Designing a small helical binder for an IS30-like helix-turn-helix protein

A protein crowded with lysine and arginine poses an awkward chemical problem. Its charged groups are flexible and comfortable in water, while its exposed hydrophobic residues are scattered among them. A binder has to repay the cost of displacing that water. The target here is a transposase IS30-like HTH domain-containing protein from a marine sediment metagenome, possibly one domain of a longer chain.

Target sequence: MCHKEKNFLEMKVIIKSEIDEENVNEYINRYLKSRYLKKEDLKRREHTKQKEDLIQQLKKRSNLSKRKIAILIGVNRETVRKASKEPSP

The starting binder has 85 residues: PSDKEKVSLIKLIINIINDHLDDFEEGKPTKETFEELTNIFFKWSKIMINLIKMMSSPKLKMKYMMKLMKITIRFMKISKKFMSQ

The structures and binding outcomes described here are computational predictions, not measurements. Each mutant is built from the best design so far, the parent, and compared with it. Mutations are always in the binder.

At the outset, the modelled interface centers on a hydrophobic stretch of target helix. From the binder's N-terminus and first helix, P1, E5, K6 and L9 gather around target F8, while L9, L12 and I13 meet target I15. From its second helix, W44 covers target I14 and I15, and I47, N50, L51 and M54 lie over target M11 and F8.

I16→A + D23→N is strongly disfavored by the calculation. In the parent's first helix, I16 only grazes target I15 and D23 has no lasting partner, yet the mutant cannot be placed on the target with confidence. Such sparse contacts do not explain so large a loss.

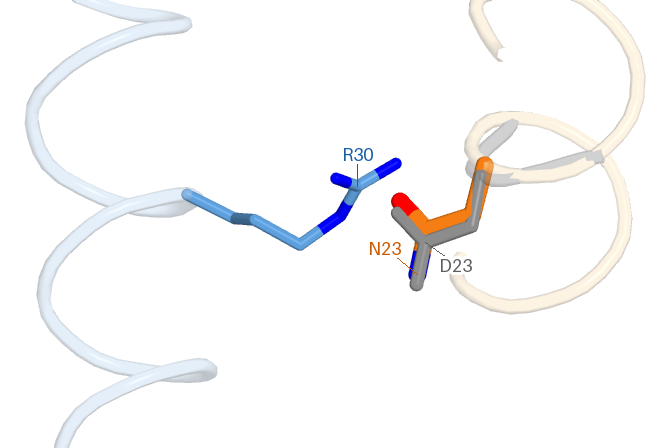
D23→N overlaid on the parent's pose near target R30, with the old side chain in gray, the new one in orange and target residues in blue. Throughout, dashed lines are the polar contacts of just the one model drawn; the discussion ignores those that don't recur across predictions.

For K6→W + I16→Y + L51→F, the predicted effect is strongly negative. Aromatic rings replace binder side chains that lay against target F8 (K6), at the edge of I15 (I16) and across F8 and M11 (L51), and no reliable binding geometry emerges. Crowding is plausible, though any of the three could be responsible.

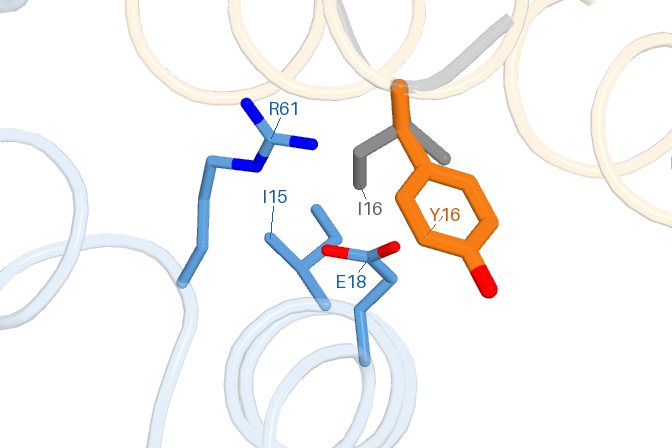
I16→Y overlaid on the parent's pose, with target I15, E18 and R61.

T33→D is predicted to be advantageous, and this mutant becomes the parent. The threonine, in the binder's second helix, had no steady contact. The aspartate comes just within reach of target K66 and R81. The contact is light, but charges attract at a distance, so an acid facing these basic residues probably helps even without a tight fit.

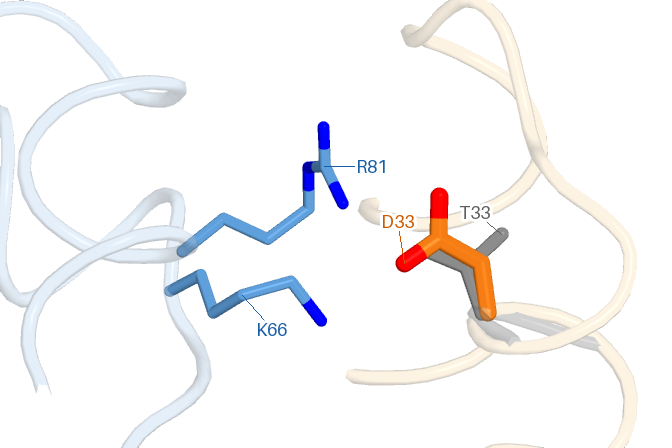
T33→D with target K66 and R81, the old binder overlaid on the new pose.

L12→I + I47→L + M65→S is favored by the calculation, and all three mutations are carried forward. Binder I12 rests against target I15 and K16, as the leucine did. Binder L47 keeps target M11 but gives up I15, and position 65, in the binder's third helix, makes no steady contact before or after. The contacts offer no evident reason for the gain, and no one mutation can take the credit.

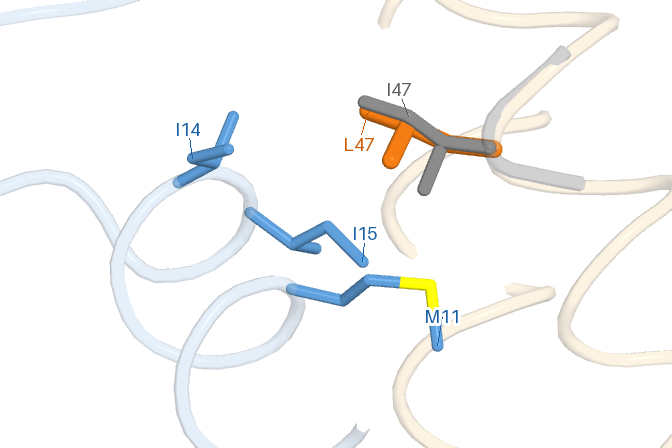
I47→L with target M11, I14 and I15.

P1→F + I16→A + D23→T is predicted to be severely damaging. In the current parent, binder P1 sits on target F8 and binder I16 leans on target N63. Binder D23 is by now closely engaged: it lies along target S65 and R67, forms salt bridges with K66 and R77, and accepts a hydrogen bond from the R67 backbone. The mutant has no dependable pose. Threonine cannot form those salt bridges, which is a likely contributor, although the other mutations may also matter.

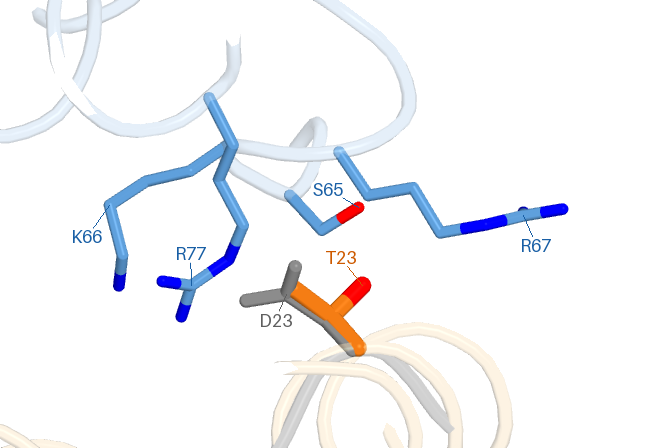
D23→T overlaid on the parent's pose, with target S65, K66, R67 and R77.

With D23→L + L51→I + M54→I, the predicted effect is large and negative. The binder shifts, and its L23 ends up against target R30, away from the aspartate's former partners. Binder I51 retains target M11 but loses F8, which binder I54 now only brushes. New contacts with target E18 and R61 accompany the loss of those with K16 and N63. Weakening the charged and hydrophobic regions together seems to let the binder slide.

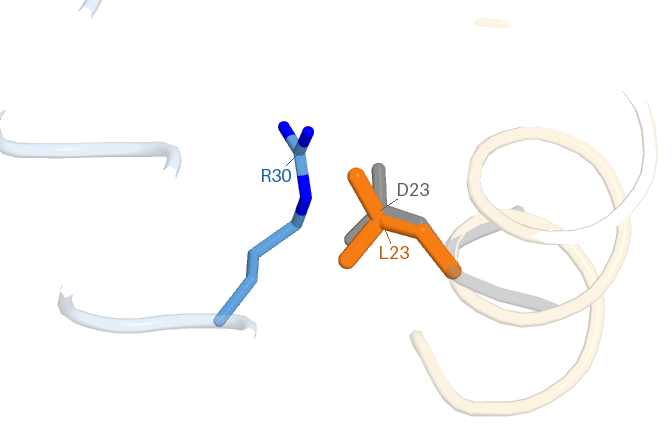
D23→L with target R30, the old binder overlaid on the new pose.

L9→G is disfavored by the calculation. The leucine, in the binder's first helix, spans target F8, K12, I15 and K16, whereas glycine keeps only a trace of contact with I15. Binder I12 also loses target K16, and a new contact between binder M54 and target M11 does not make up the difference. Leucine probably earns its place by covering both hydrophobic residues and the carbon chains of the lysines. Glycine may also loosen the helix.

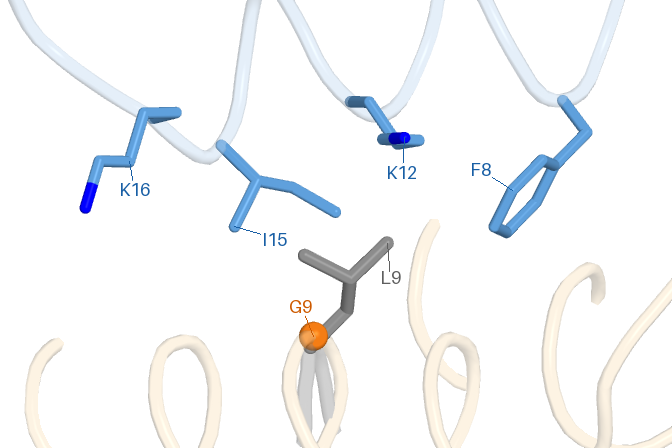
L9→G with target F8, K12, I15 and K16.

P1→L + E26→D + L51→M is heavily disfavored by the calculation. Binder L1 still meets target F8, and binder M51 still covers F8 and M11. The visible change is at the end of the binder's first helix, where E26 forms a salt bridge with target R67 and D26 hardly reaches it. The same charge on a shorter side chain appears insufficient, though this need not account for the whole loss.

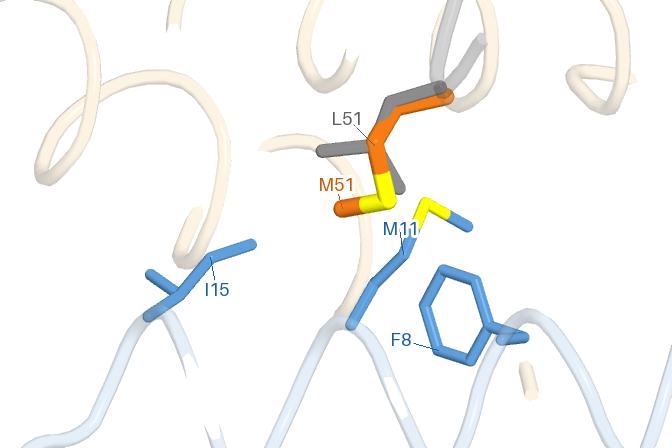
L51→M with target F8, M11 and I15.

I12→Q + E26→Q has a negative predicted effect. Binder Q12 stays against target I15 and K16, but brings a polar amide to a largely nonpolar contact. Binder Q26 has the length of glutamate without its charge, and the salt bridge to target R67 disappears. Together with the previous mutant, this suggests that position 26 needs both reach and charge, although neither mutant isolates it.

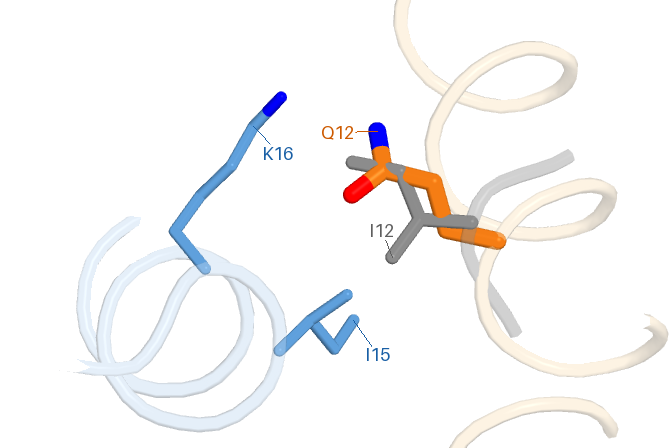
I12→Q with target I15 and K16.

W44→M + M54→Y is predicted to be highly damaging. In the parent's second helix, W44 covers target I14, I15 and N63, and M54 lies against target F8. The mutant finds no convincing placement. Losing the broad ring at one position or forcing a ring into the other could each upset the fit.

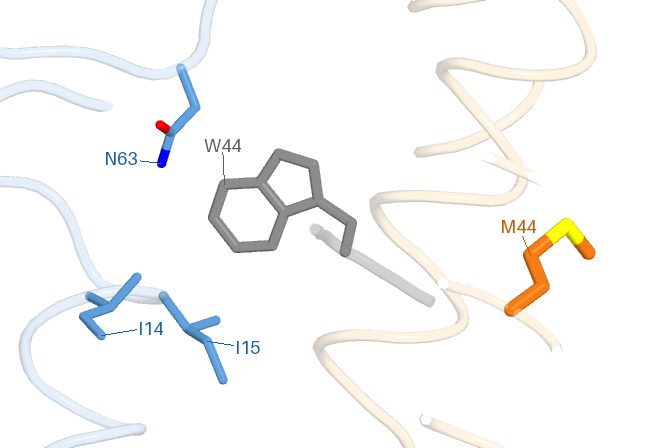
W44→M overlaid on the parent's pose, with target I14, I15 and N63.

For L9→W + D19→Q, the predicted effect is sharply negative. In the parent's first helix, L9 lies across target F8, K12, I15 and K16, while D19 hydrogen bonds to the side chain and backbone of target S65 and rests against K68. The mutant settles into no reliable position. Tryptophan may be too bulky for the leucine's place, and the longer, neutral glutamine may disturb the hydrogen bonds, but neither is tested alone.

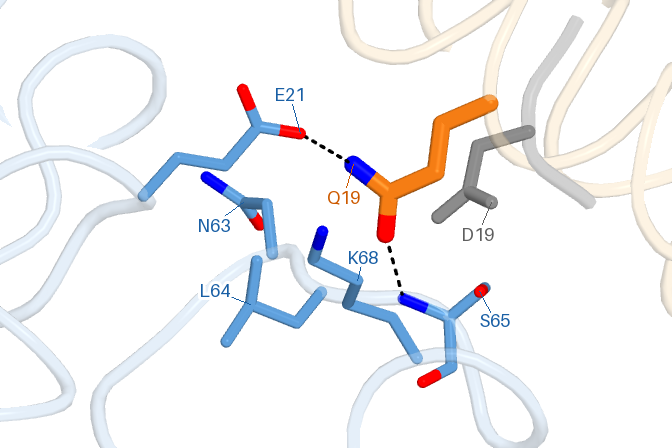
D19→Q with target E21, N63, L64, S65 and K68.

K28→E + W44→F is favored by the calculation, making this mutant the new parent. In a binder loop, K28 had no steady partner, while E28 sits at the fringe of target R81. The smaller ring of binder F44 keeps target N63 and releases I14 and I15, which binder L47 takes over. Binder D33 gains a salt bridge to target K66, and binder K6 slips off target F8. The charge reversal may suit the basic surface, or the smaller ring may let the helix settle, but the two effects cannot be separated.

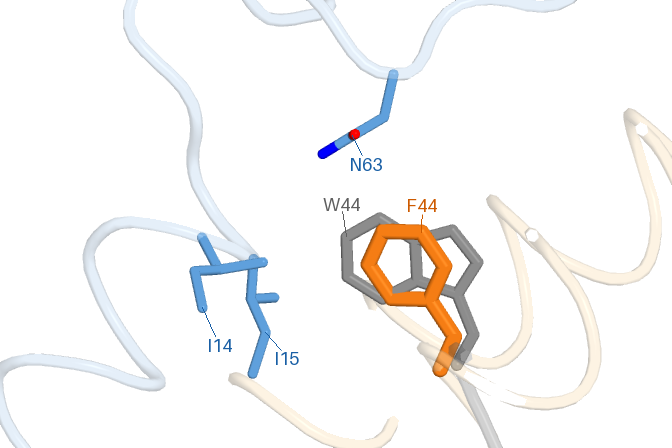
W44→F with target I14, I15 and N63.

D33→E is predicted to be tolerated, with essentially no change, so the parent keeps its aspartate. Binder D33 forms salt bridges with target K66 and R81. The longer glutamate bridges K66 and R77 instead while still lying against R81, and binder E26 rests more closely on target R67. With several basic partners nearby, either acid can apparently find a match.

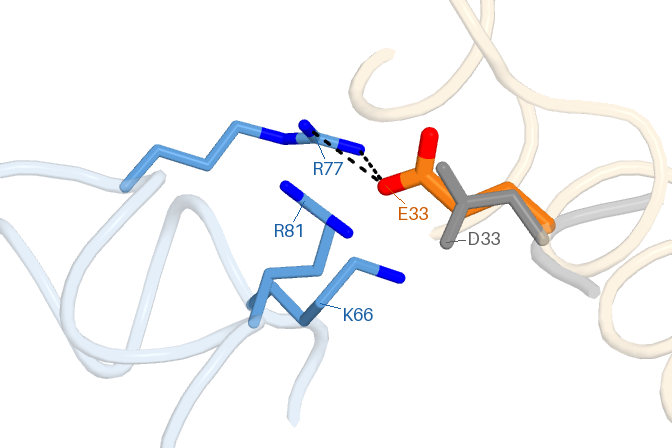
D33→E with target K66, R77 and R81.

For D23→Q, the predicted effect is negative. Glutamine remains beside target S65, K66 and R67 and hydrogen bonds to the backbone of K66 and R67, while its own backbone bonds to target R77. The aspartate's salt bridges to K66 and R77 are gone, however. This single mutation is the clearest evidence that charge matters here, since neutral hydrogen bonds do not seem to replace it.

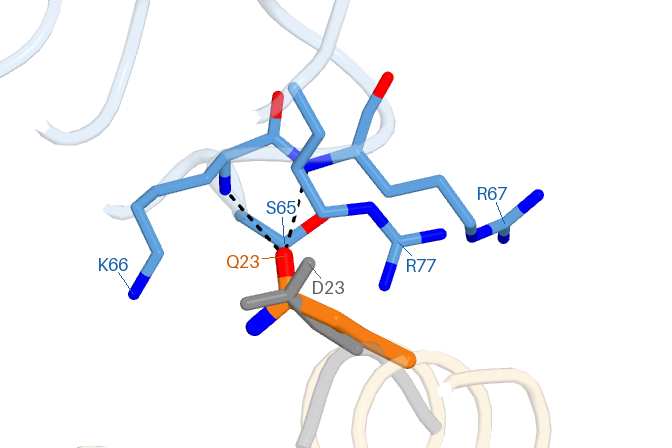
D23→Q with target S65, K66, R67 and R77.

K6→N + I12→R + D23→R is sharply disfavored by the calculation. Binder K6 only skims target F8 in the parent, but the arginines go into closely engaged positions: one beside target I15 and K16, the other among target K66, R67 and R77. No trustworthy pose results, and repulsion between like charges is a reasonable explanation.

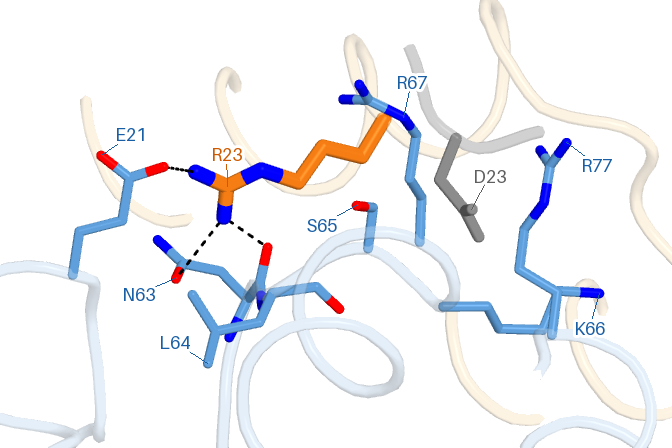
D23→R overlaid on the parent's pose, with target E21, N63, L64, S65, K66, R67 and R77.

L9→I + I16→V has a strongly negative predicted effect. Binder I9 keeps target F8, K12 and I15 and loses K16, while binder V16 still meets target N63. These small changes do not explain the size of the drop, especially as glycine at position 9 cost less. Suspicion falls on position 16, or on the poorer helix-forming tendency of the new residues combined.

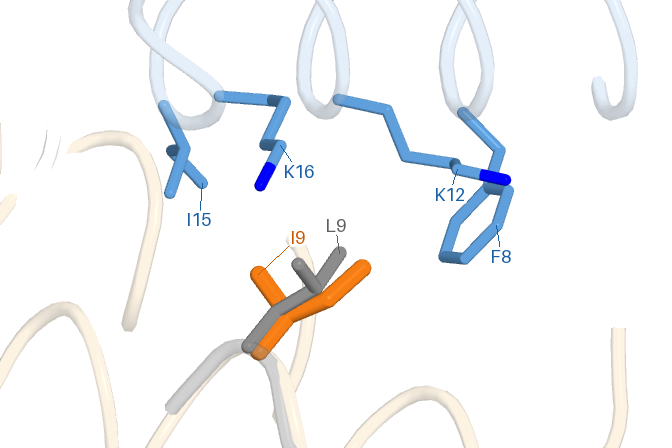
L9→I with target F8, K12, I15 and K16.

L9→A + E32→R + L47→F is predicted to be damaging. Like glycine, binder A9 retains only a faint contact with target I15. Binder E32 was marginally near target K85, and R32 has no steady partner. Binder F47 covers target M11, I14 and I15 just as leucine did, and binder F44 regains I15. The lost leucine at position 9 is the likeliest cause, with added positive charge perhaps contributing.

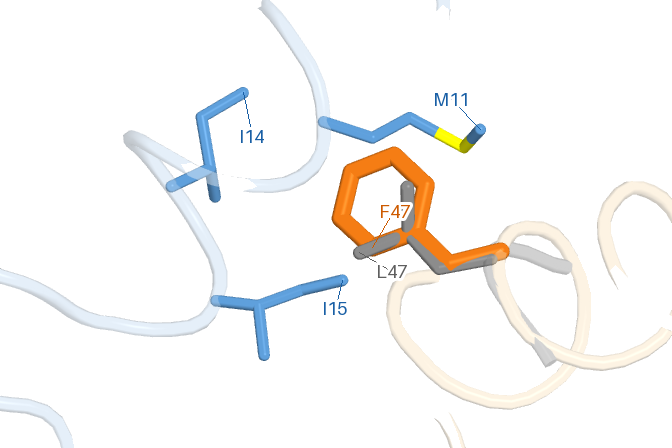
L47→F with target M11, I14 and I15.

The best design overall carries L12→I + K28→E + T33→D + W44→F + I47→L + M65→S. The calculation favors it over the start by a wide margin and models its interface with confidence.

Its sequence is: PSDKEKVSLIKIIINIINDHLDDFEEGEPTKEDFEELTNIFFKFSKLMINLIKMMSSPKLKMKYSMKLMKITIRFMKISKKFMSQ

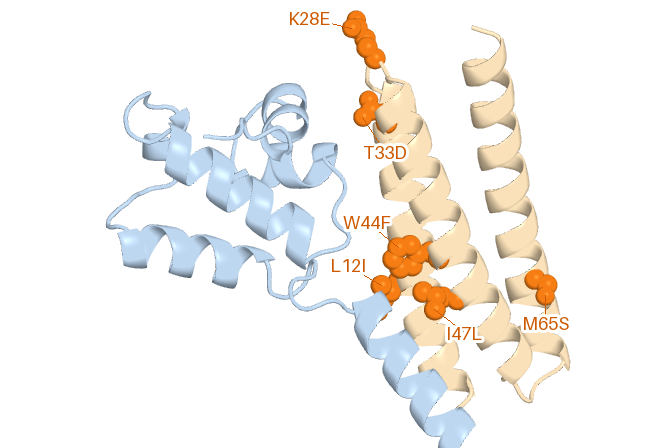
The whole final complex, with the target in pale blue, the binder in pale orange and side chains that differ from the start as orange spheres.

The predictions favor a binder that serves two regions of this target together. The hydrophobic stretch of target F8, M11, I14 and I15 calls for mostly aliphatic cover, supplied by binder P1, L9, I12, I13, L47, L51 and M54. Leucine at position 9 has the most direct support. Beside these, binder I16, H20 and F44 meet target N63. Every mutant that changed I16 fared much worse in the calculation, though always alongside other mutations.

The basic region of target K66, R67, K68, R77 and R81 calls for acids. The predictions favor aspartate at binder position 23, either acid at 33 and, less certainly, glutamate at 26. Binder D19 and E36 add salt bridges to target K68 and K66, although D19 also lies near the like charge of target E21. The changes to avoid are neutralizing these acids and shrinking L9, and the combined mutants also caution against adding arginine at the interface or crowding aromatic rings around target F8.